Researcher: The target is the bacterial UPF0145 protein DCL42_08745, or possibly one domain of it: MLITTTTSIDGRKVVEYKGIVTTQVFMGVNLFKDIFSGFRDIVGGRSKAMETEFNKAKELLLRELGDEAVNLRANAIIGLKIDFEDVGKVSGNAFMLLGTGTGVIIE

The starting binder is a nanobody: QVQLVETGGGLVQPGGSLRLSCTASGFTFRSRAMTWYRQAPGKQRELVAVIYGSGRSGNYTDSVRGRFTISRDNTKNMVYLQMNSLKPEDTAVYYCNVFNPDSWGQGTQVTVSS

Predicted complex (target, then binder):
Amino acid sequence: MLITTTTSIDGRKVVEYKGIVTTQVFMGVNLFKDIFSGFRDIVGGRSKAMETEFNKAKELLLRELGDEAVNLRANAIIGLKIDFEDVGKVSGNAFMLLGTGTGVIIE
Amino acid sequence: QVQLVETGGGLVQPGGSLRLSCTASGFTFRSRAMTWYRQAPGKQRELVAVIYGSGRSGNYTDSVRGRFTISRDNTKNMVYLQMNSLKPEDTAVYYCNVFNPDSWGQGTQVTVSS
């Protein structure tokens, strides 16, 4: 499924707006706590582990949004926004990605 | 109004199994990520597992990986946590949760003791 941050898709026509798709995914909380709790970051293996966990969460987020769009009978998502959220009420420095977009039909 | 009701807790010996259930109402269940958390005495609440609207699971805390399985039944608006090979450190109150609004059930006590 085509997913874009833009409000349109160049060379394609939006023929119907199907509705909002939104979901959240959790990042690896324990790993993220280890890296984030005052640790200097970008040099070393812990920075790579954080980047890997973020990429896994982003990939999962896009799959979940795609499945929601299919349930709305859309064939594309436009206007994707990804927000990074600190949801610290759970176990301190817990984090998630929130994704929102508009399911559409394109030709 | 969001309502979450946990059941299935109890006293069990080490190595035993329990299946927790969460009945959800007051929101569109099938599209929402659902979570199990636990809180041991004197500790902060910790994430145990997540199950997404698609039925994909993940984010198992390391201490339960391979022993616990989260699942859902969208036709009954239920989330389950199958807990195998239970250890004394699994003793906690287990909570079902849905994010936004951030809503919690009353919890169900799991006690693993000889």

Where does it sit?

Modeller: Against a surface of strands and helices. Target F26 meets binder T35, V50 and N59. In CDR2, Y52, S54 and R56 address the target helix bearing L60, R63, E64 and D67, while F99 in CDR3 lies against target Q24, V87 and M96. Numbering runs sequentially along each chain, without an antibody scheme. Every structure and binding effect here is computed, not measured.

Researcher: Taking that design as the template, would the S54N variant bind more weakly or more strongly?

Modeller: Much more weakly, the prediction says. Binder S54 hydrogen-bonds to target E64 through both its backbone and its hydroxyl. With asparagine, no reliable pose emerges. The longer amide may not fit where a small hydroxyl reaches the carboxylate.

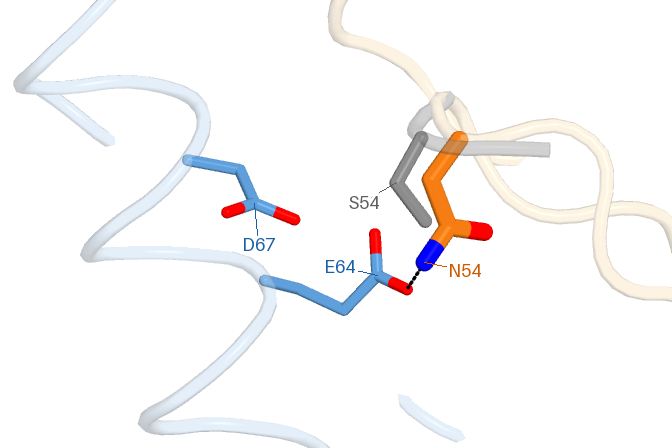
S54N near target E64 and D67, with the old side chain gray, the new one orange and target residues blue. Each close-up shows one of several predicted models, with close polar atoms joined by dashes; some don't hold up in repeat predictions, and the text doesn't count them.

Researcher: Should R30Q, G53L, R56N and F99Y go into affinity maturation together?

Modeller: No; they seem to undermine predicted binding severely, leaving no trustworthy pose. Binder R30 and G53 only graze the target, but R56 forms salt bridges with target E64 and D67, which neutral asparagine cannot. Tyrosine also adds a hydroxyl near target V87 and M96. Any of the four could be responsible.

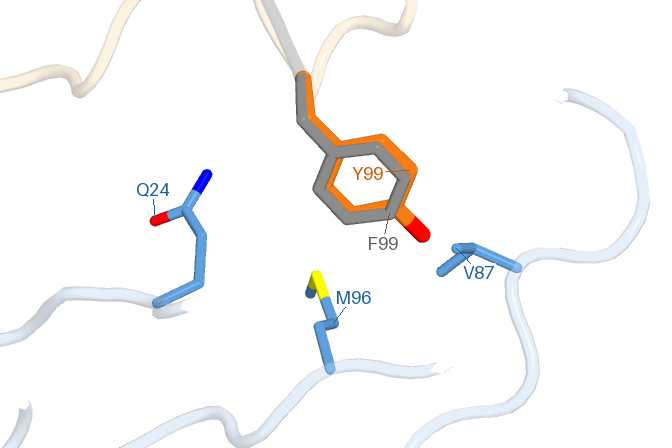
F99Y laid onto the earlier design's pose, beside target Q24, V87 and M96.

Researcher: Is the combination M34R, F99G, N100H and D102S favourable or unfavourable?

Modeller: Favourable for predicted binding, so this becomes the template. Glycine gives up most of F99's packing, but H100, unlike the asparagine before it, engages the target, hydrogen-bonding to E85 and resting against E85, V87 and M96. Removing the phenyl ring may make room for the histidine. Binder R34 and S102 make no lasting contact, while S31 gains a backbone hydrogen bond to target T23 and L47 reaches target F26. No single edit can claim the gain.

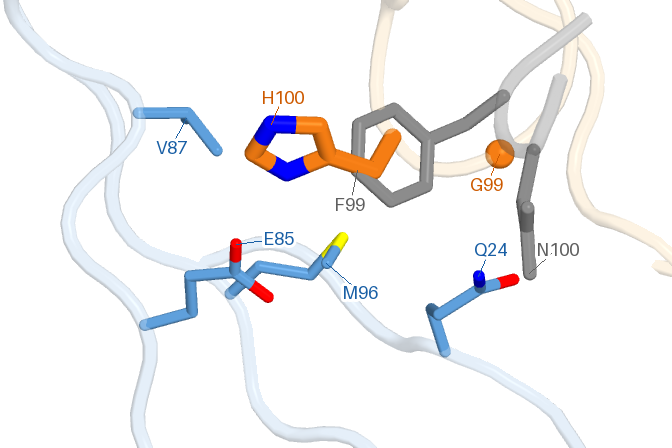
F99G and N100H with target Q24, E85, V87 and M96.

Researcher: Any binding benefit from S31D, Y52L, R56W and G99K?

Modeller: None. They are a large predicted liability, with no dependable pose. Aspartate puts a negative charge where binder S31 hydrogen-bonds to target E68. Leucine replaces a tyrosine that lies against target V25, L60 and E64 and hydrogen-bonds to the F26 backbone. Tryptophan cannot keep R56's salt bridges, and lysine adds bulk and charge near target F26 and M96. Each is a plausible cause.

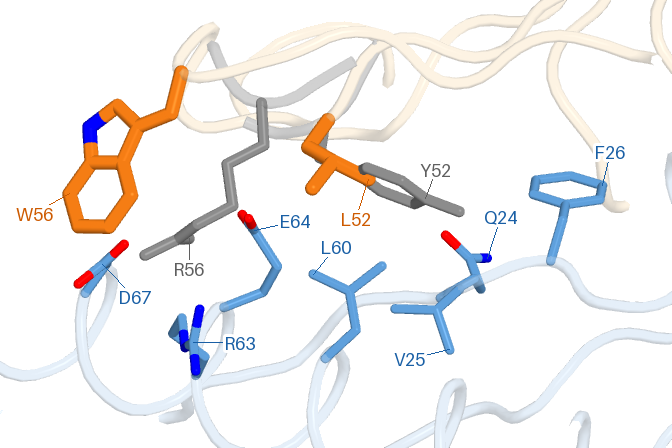
Y52L and R56W laid onto the earlier design's pose, near target V25, F26, L60, E64 and D67.

Researcher: Would a variant with G53D, R56I, H100S and P101K bind more weakly than the template, or more strongly?

Modeller: Far more weakly, by prediction, and its placement is uncertain. Aspartate brings an acid near target E64 just as isoleucine removes the neighbouring positive charge. In CDR3, the edits replace the histidine bonded to target E85 and the proline against V90. Both loops change, so their effects cannot be separated.

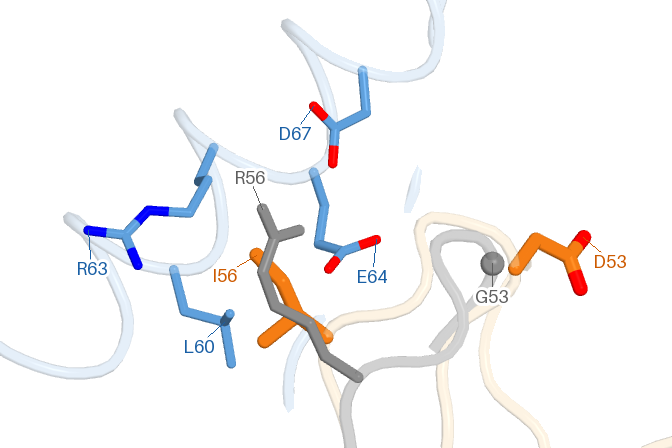
R56I and G53D laid onto the earlier design's pose, near target L60, R63, E64 and D67.

Researcher: Does T35E belong in the maturation round?

Modeller: No; it is expected to damage binding badly. Binder T35, in CDR1, sits against the ring of target F26, and the glutamate variant has no convincing pose. A longer, charged side chain probably pays heavily for being buried beside that nonpolar ring.

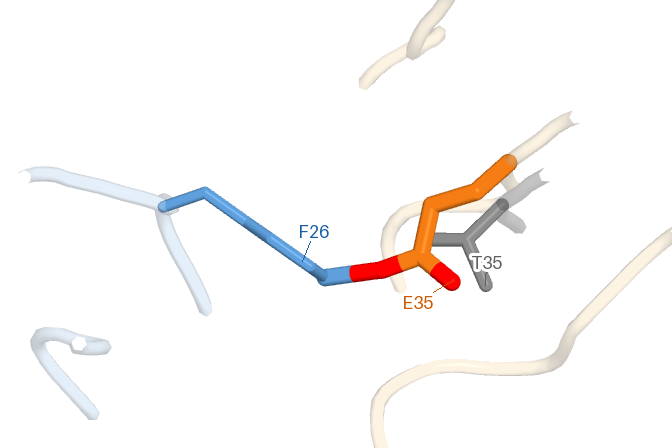
T35E beside target F26.

Researcher: Are R32I, R56S, G99F and H100S together favourable or unfavourable?

Modeller: Strongly unfavourable in the prediction, with no settled pose. Binder R32 only brushes target Q24. Phenylalanine returns to position 99, but the serines replace side chains that bond to target acids: R56 to E64 and D67, H100 to E85. Losing those anchors could explain it, though neither loss is isolated.

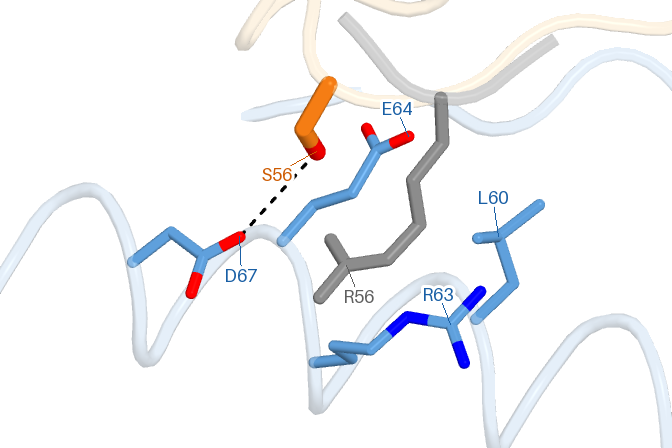
R56S near target L60, R63, E64 and D67.

Researcher: Is there a binding benefit from V50L?

Modeller: None; it is a major predicted liability. Leucine still touches target F26, as valine does, but binder L47 and N59 lose their contacts with that residue, and D62 leaves target N30. CDR1 gains contacts with target I20, T22 and Q24, without making up for it. The larger side chain seems to shift how the binder seats around F26.

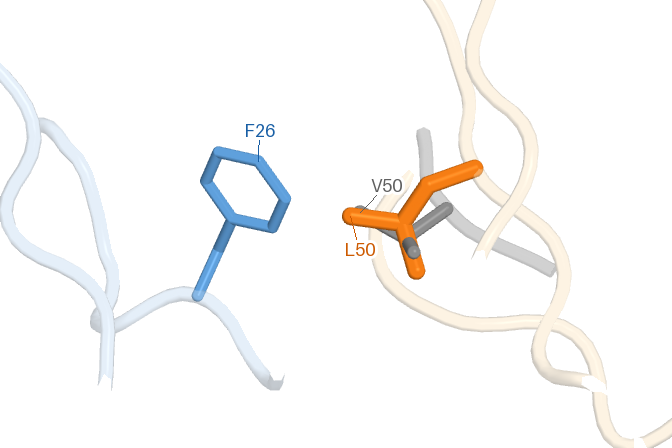
V50L beside target F26.

Researcher: Would S57T weaken binding or strengthen it?

Modeller: Strengthen it, according to the prediction, and the template now includes it. Neither serine nor threonine at this CDR2 position holds a target contact. Binder D62 even loses target N30, and H100 loses V87 and its bond to E85. The contacts do not explain the gain; a branched side chain might steady the loop.

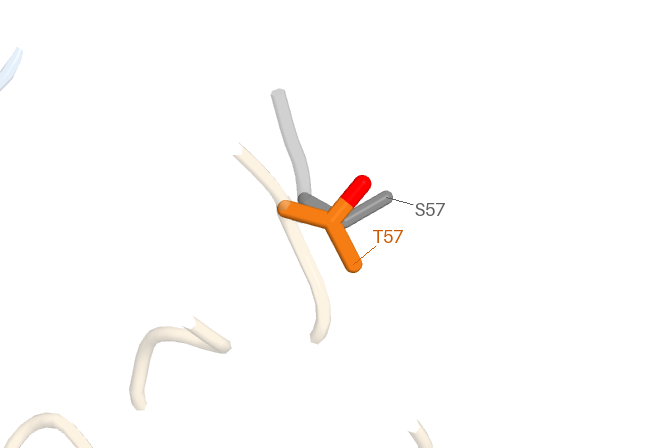
S57T, with no target residue close enough to be drawn.

Researcher: Should R32P go into maturation?

Modeller: It is optional; predicted binding seems unaffected, and the template keeps arginine. Binder R32 only skims target T23 and Q24, and proline makes no lasting contact. Neighbouring S31 loses its hydrogen bonds to target T23 and E68, apparently at little net cost.

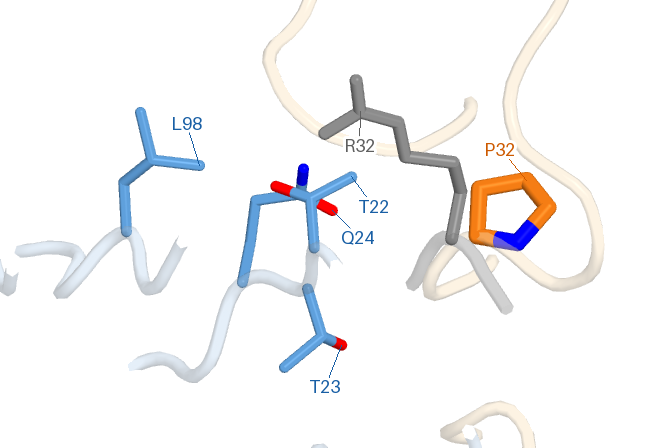
R32P near target T22, T23, Q24 and L98.

Researcher: And R32Y, favourable or unfavourable?

Modeller: Favourable as modelled, and it joins the template. Tyrosine settles against target T22 and Q24, plausibly because a broad ring covers this strand better than a flexible arginine. Binder F29 now meets target I20 and T22, and the A33 backbone hydrogen-bonds to Q24, although S31 loses its bond to E68. Those F29 and A33 contacts also appear with V50L, so they alone do not ensure improvement.

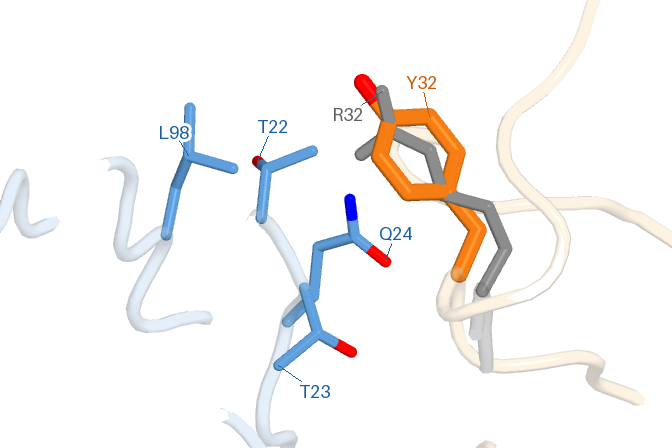
R32Y near target T22, T23, Q24 and L98.

Researcher: Any benefit from P101S?

Modeller: None; the predicted cost is large. Binder P101 rests on target V90, which serine hardly reaches. H100 picks up target F26 and V87, but binder F29 loses I20, A33 loses its bond to Q24, and framework R45 loses its backbone bond to target G92. Proline probably supplies both a nonpolar contact and a rigid CDR3 shape.

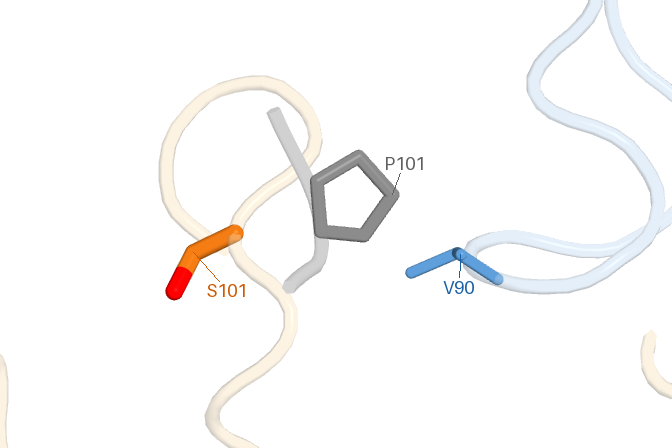
P101S beside target V90.

Researcher: Would the S54T variant bind more weakly or more strongly?

Modeller: Much more weakly, on this prediction. Threonine keeps both hydrogen bonds to target E64 and adds packing against E64 and D67. Binder S31 and H100 gain contacts too, while F29 loses target I20, so the contacts do not readily explain the drop. Together with S54N, it suggests little room for anything larger than serine.

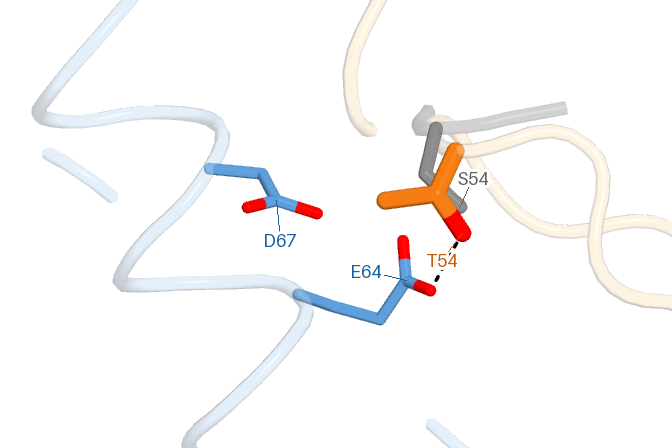
S54T near target E64 and D67.

Researcher: Is Y32S one for the maturation round?

Modeller: No; it seems to reduce predicted binding. Serine loses the ring's packing on target T22 and only grazes Q24. Binder Y52 picks up Q24, but A33 leaves target F26 and R45 loses its bond to G92. This suggests that tyrosine's value lies in its ring, since a hydroxyl alone does not substitute.

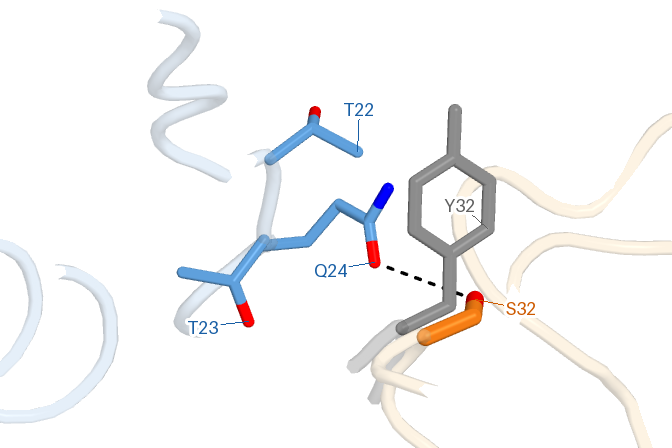
Y32S near target T22, T23 and Q24.

Researcher: Is N59R favourable or unfavourable for binding?

Modeller: Highly unfavourable, as computed. In this template, binder N59 has no persistent contact. Arginine adds a hydrogen bond to the target F26 backbone and a salt bridge with target E53, and T57 and H100 also gain contacts. Meanwhile, binder F29 loses target I20, and A33 loses Q24 and F26. The new bonds may come at the expense of CDR1's fit.

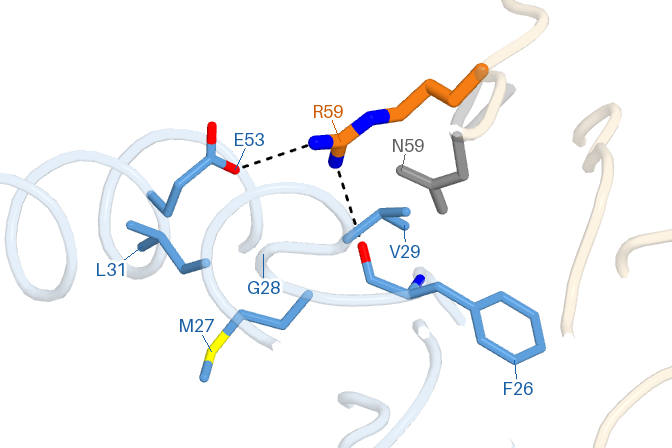
N59R with target F26, V29, L31 and E53.

Researcher: Any binding benefit from Y32R, G99F, H100N and S102D?

Modeller: None; restoring these starting residues is a large predicted liability. F99 regains packing on target Q24 and M96, but N100 drops the histidine's contacts with E85 and M96, and D102 touches nothing steadily. R32 only brushes target Q24, and binder F29 and S31 lose their hold on T22. Both loops give something up, so the blame cannot be assigned to one edit.

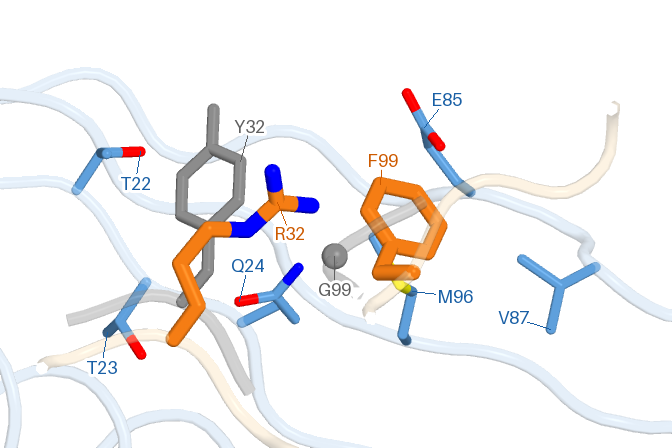
G99F and Y32R with target T22, Q24, E85, V87 and M96.

Researcher: Would N59S make binding weaker or stronger?

Modeller: Weaker, the prediction suggests. Serine just grazes target L31. Binder G53 gains a backbone bond to target E64, but R56 loses its salt bridge there and R45 its bond to G92. Since both a longer and a shorter replacement disturb other contacts, asparagine may help set the pose indirectly.

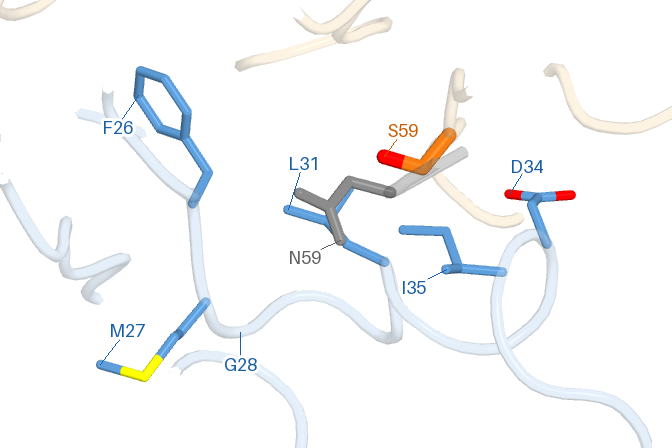
N59S near target F26, M27, G28 and L31.

Researcher: Which design comes out best overall?

Modeller: The template carrying R32Y, M34R, S57T, F99G, N100H and D102S. Its predicted binding is far better than the start's, and its modelled interface is confident.

Its sequence is: QVQLVETGGGLVQPGGSLRLSCTASGFTFRSYARTWYRQAPGKQRELVAVIYGSGRTGNYTDSVRGRFTISRDNTKNMVYLQMNSLKPEDTAVYYCNVGHPSSWGQGTQVTVSS

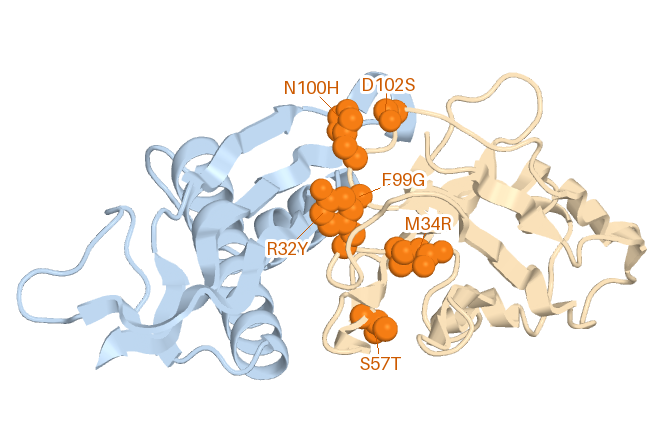
The final complex, with the target pale blue, the binder pale orange and side chains that differ from the start as orange spheres.

Researcher: So what does this target want from a binder?

Modeller: The predictions favour a snug, uncharged surround for target F26, formed by binder A33, T35, L47 and V50, with Y52 hydrogen-bonding to its backbone. Avoid charge at 35 and extra bulk at 50.

At the helix bearing target E64 and D67, they favour a small serine at binder 54 and a positive arginine at 56, although R56 is only ever replaced alongside other edits. Along target I20 to Q24, they favour an aromatic ring at binder 32, supported by F29 and hydrogen bonds from S31 and A33.

In CDR3, the preferred arrangement is G99 with H100, reaching target E85 and M96, though its support comes from combined edits. Binder P101 should stay against target V90, with framework W104 alongside and Y37 and R45 meeting target S91 and G92.

Finally, the predictions favour keeping T57 and N59, which make no steady contact, and caution against judging an edit by its new contacts alone: S54T and N59R both add some, yet are expected to bind far more weakly.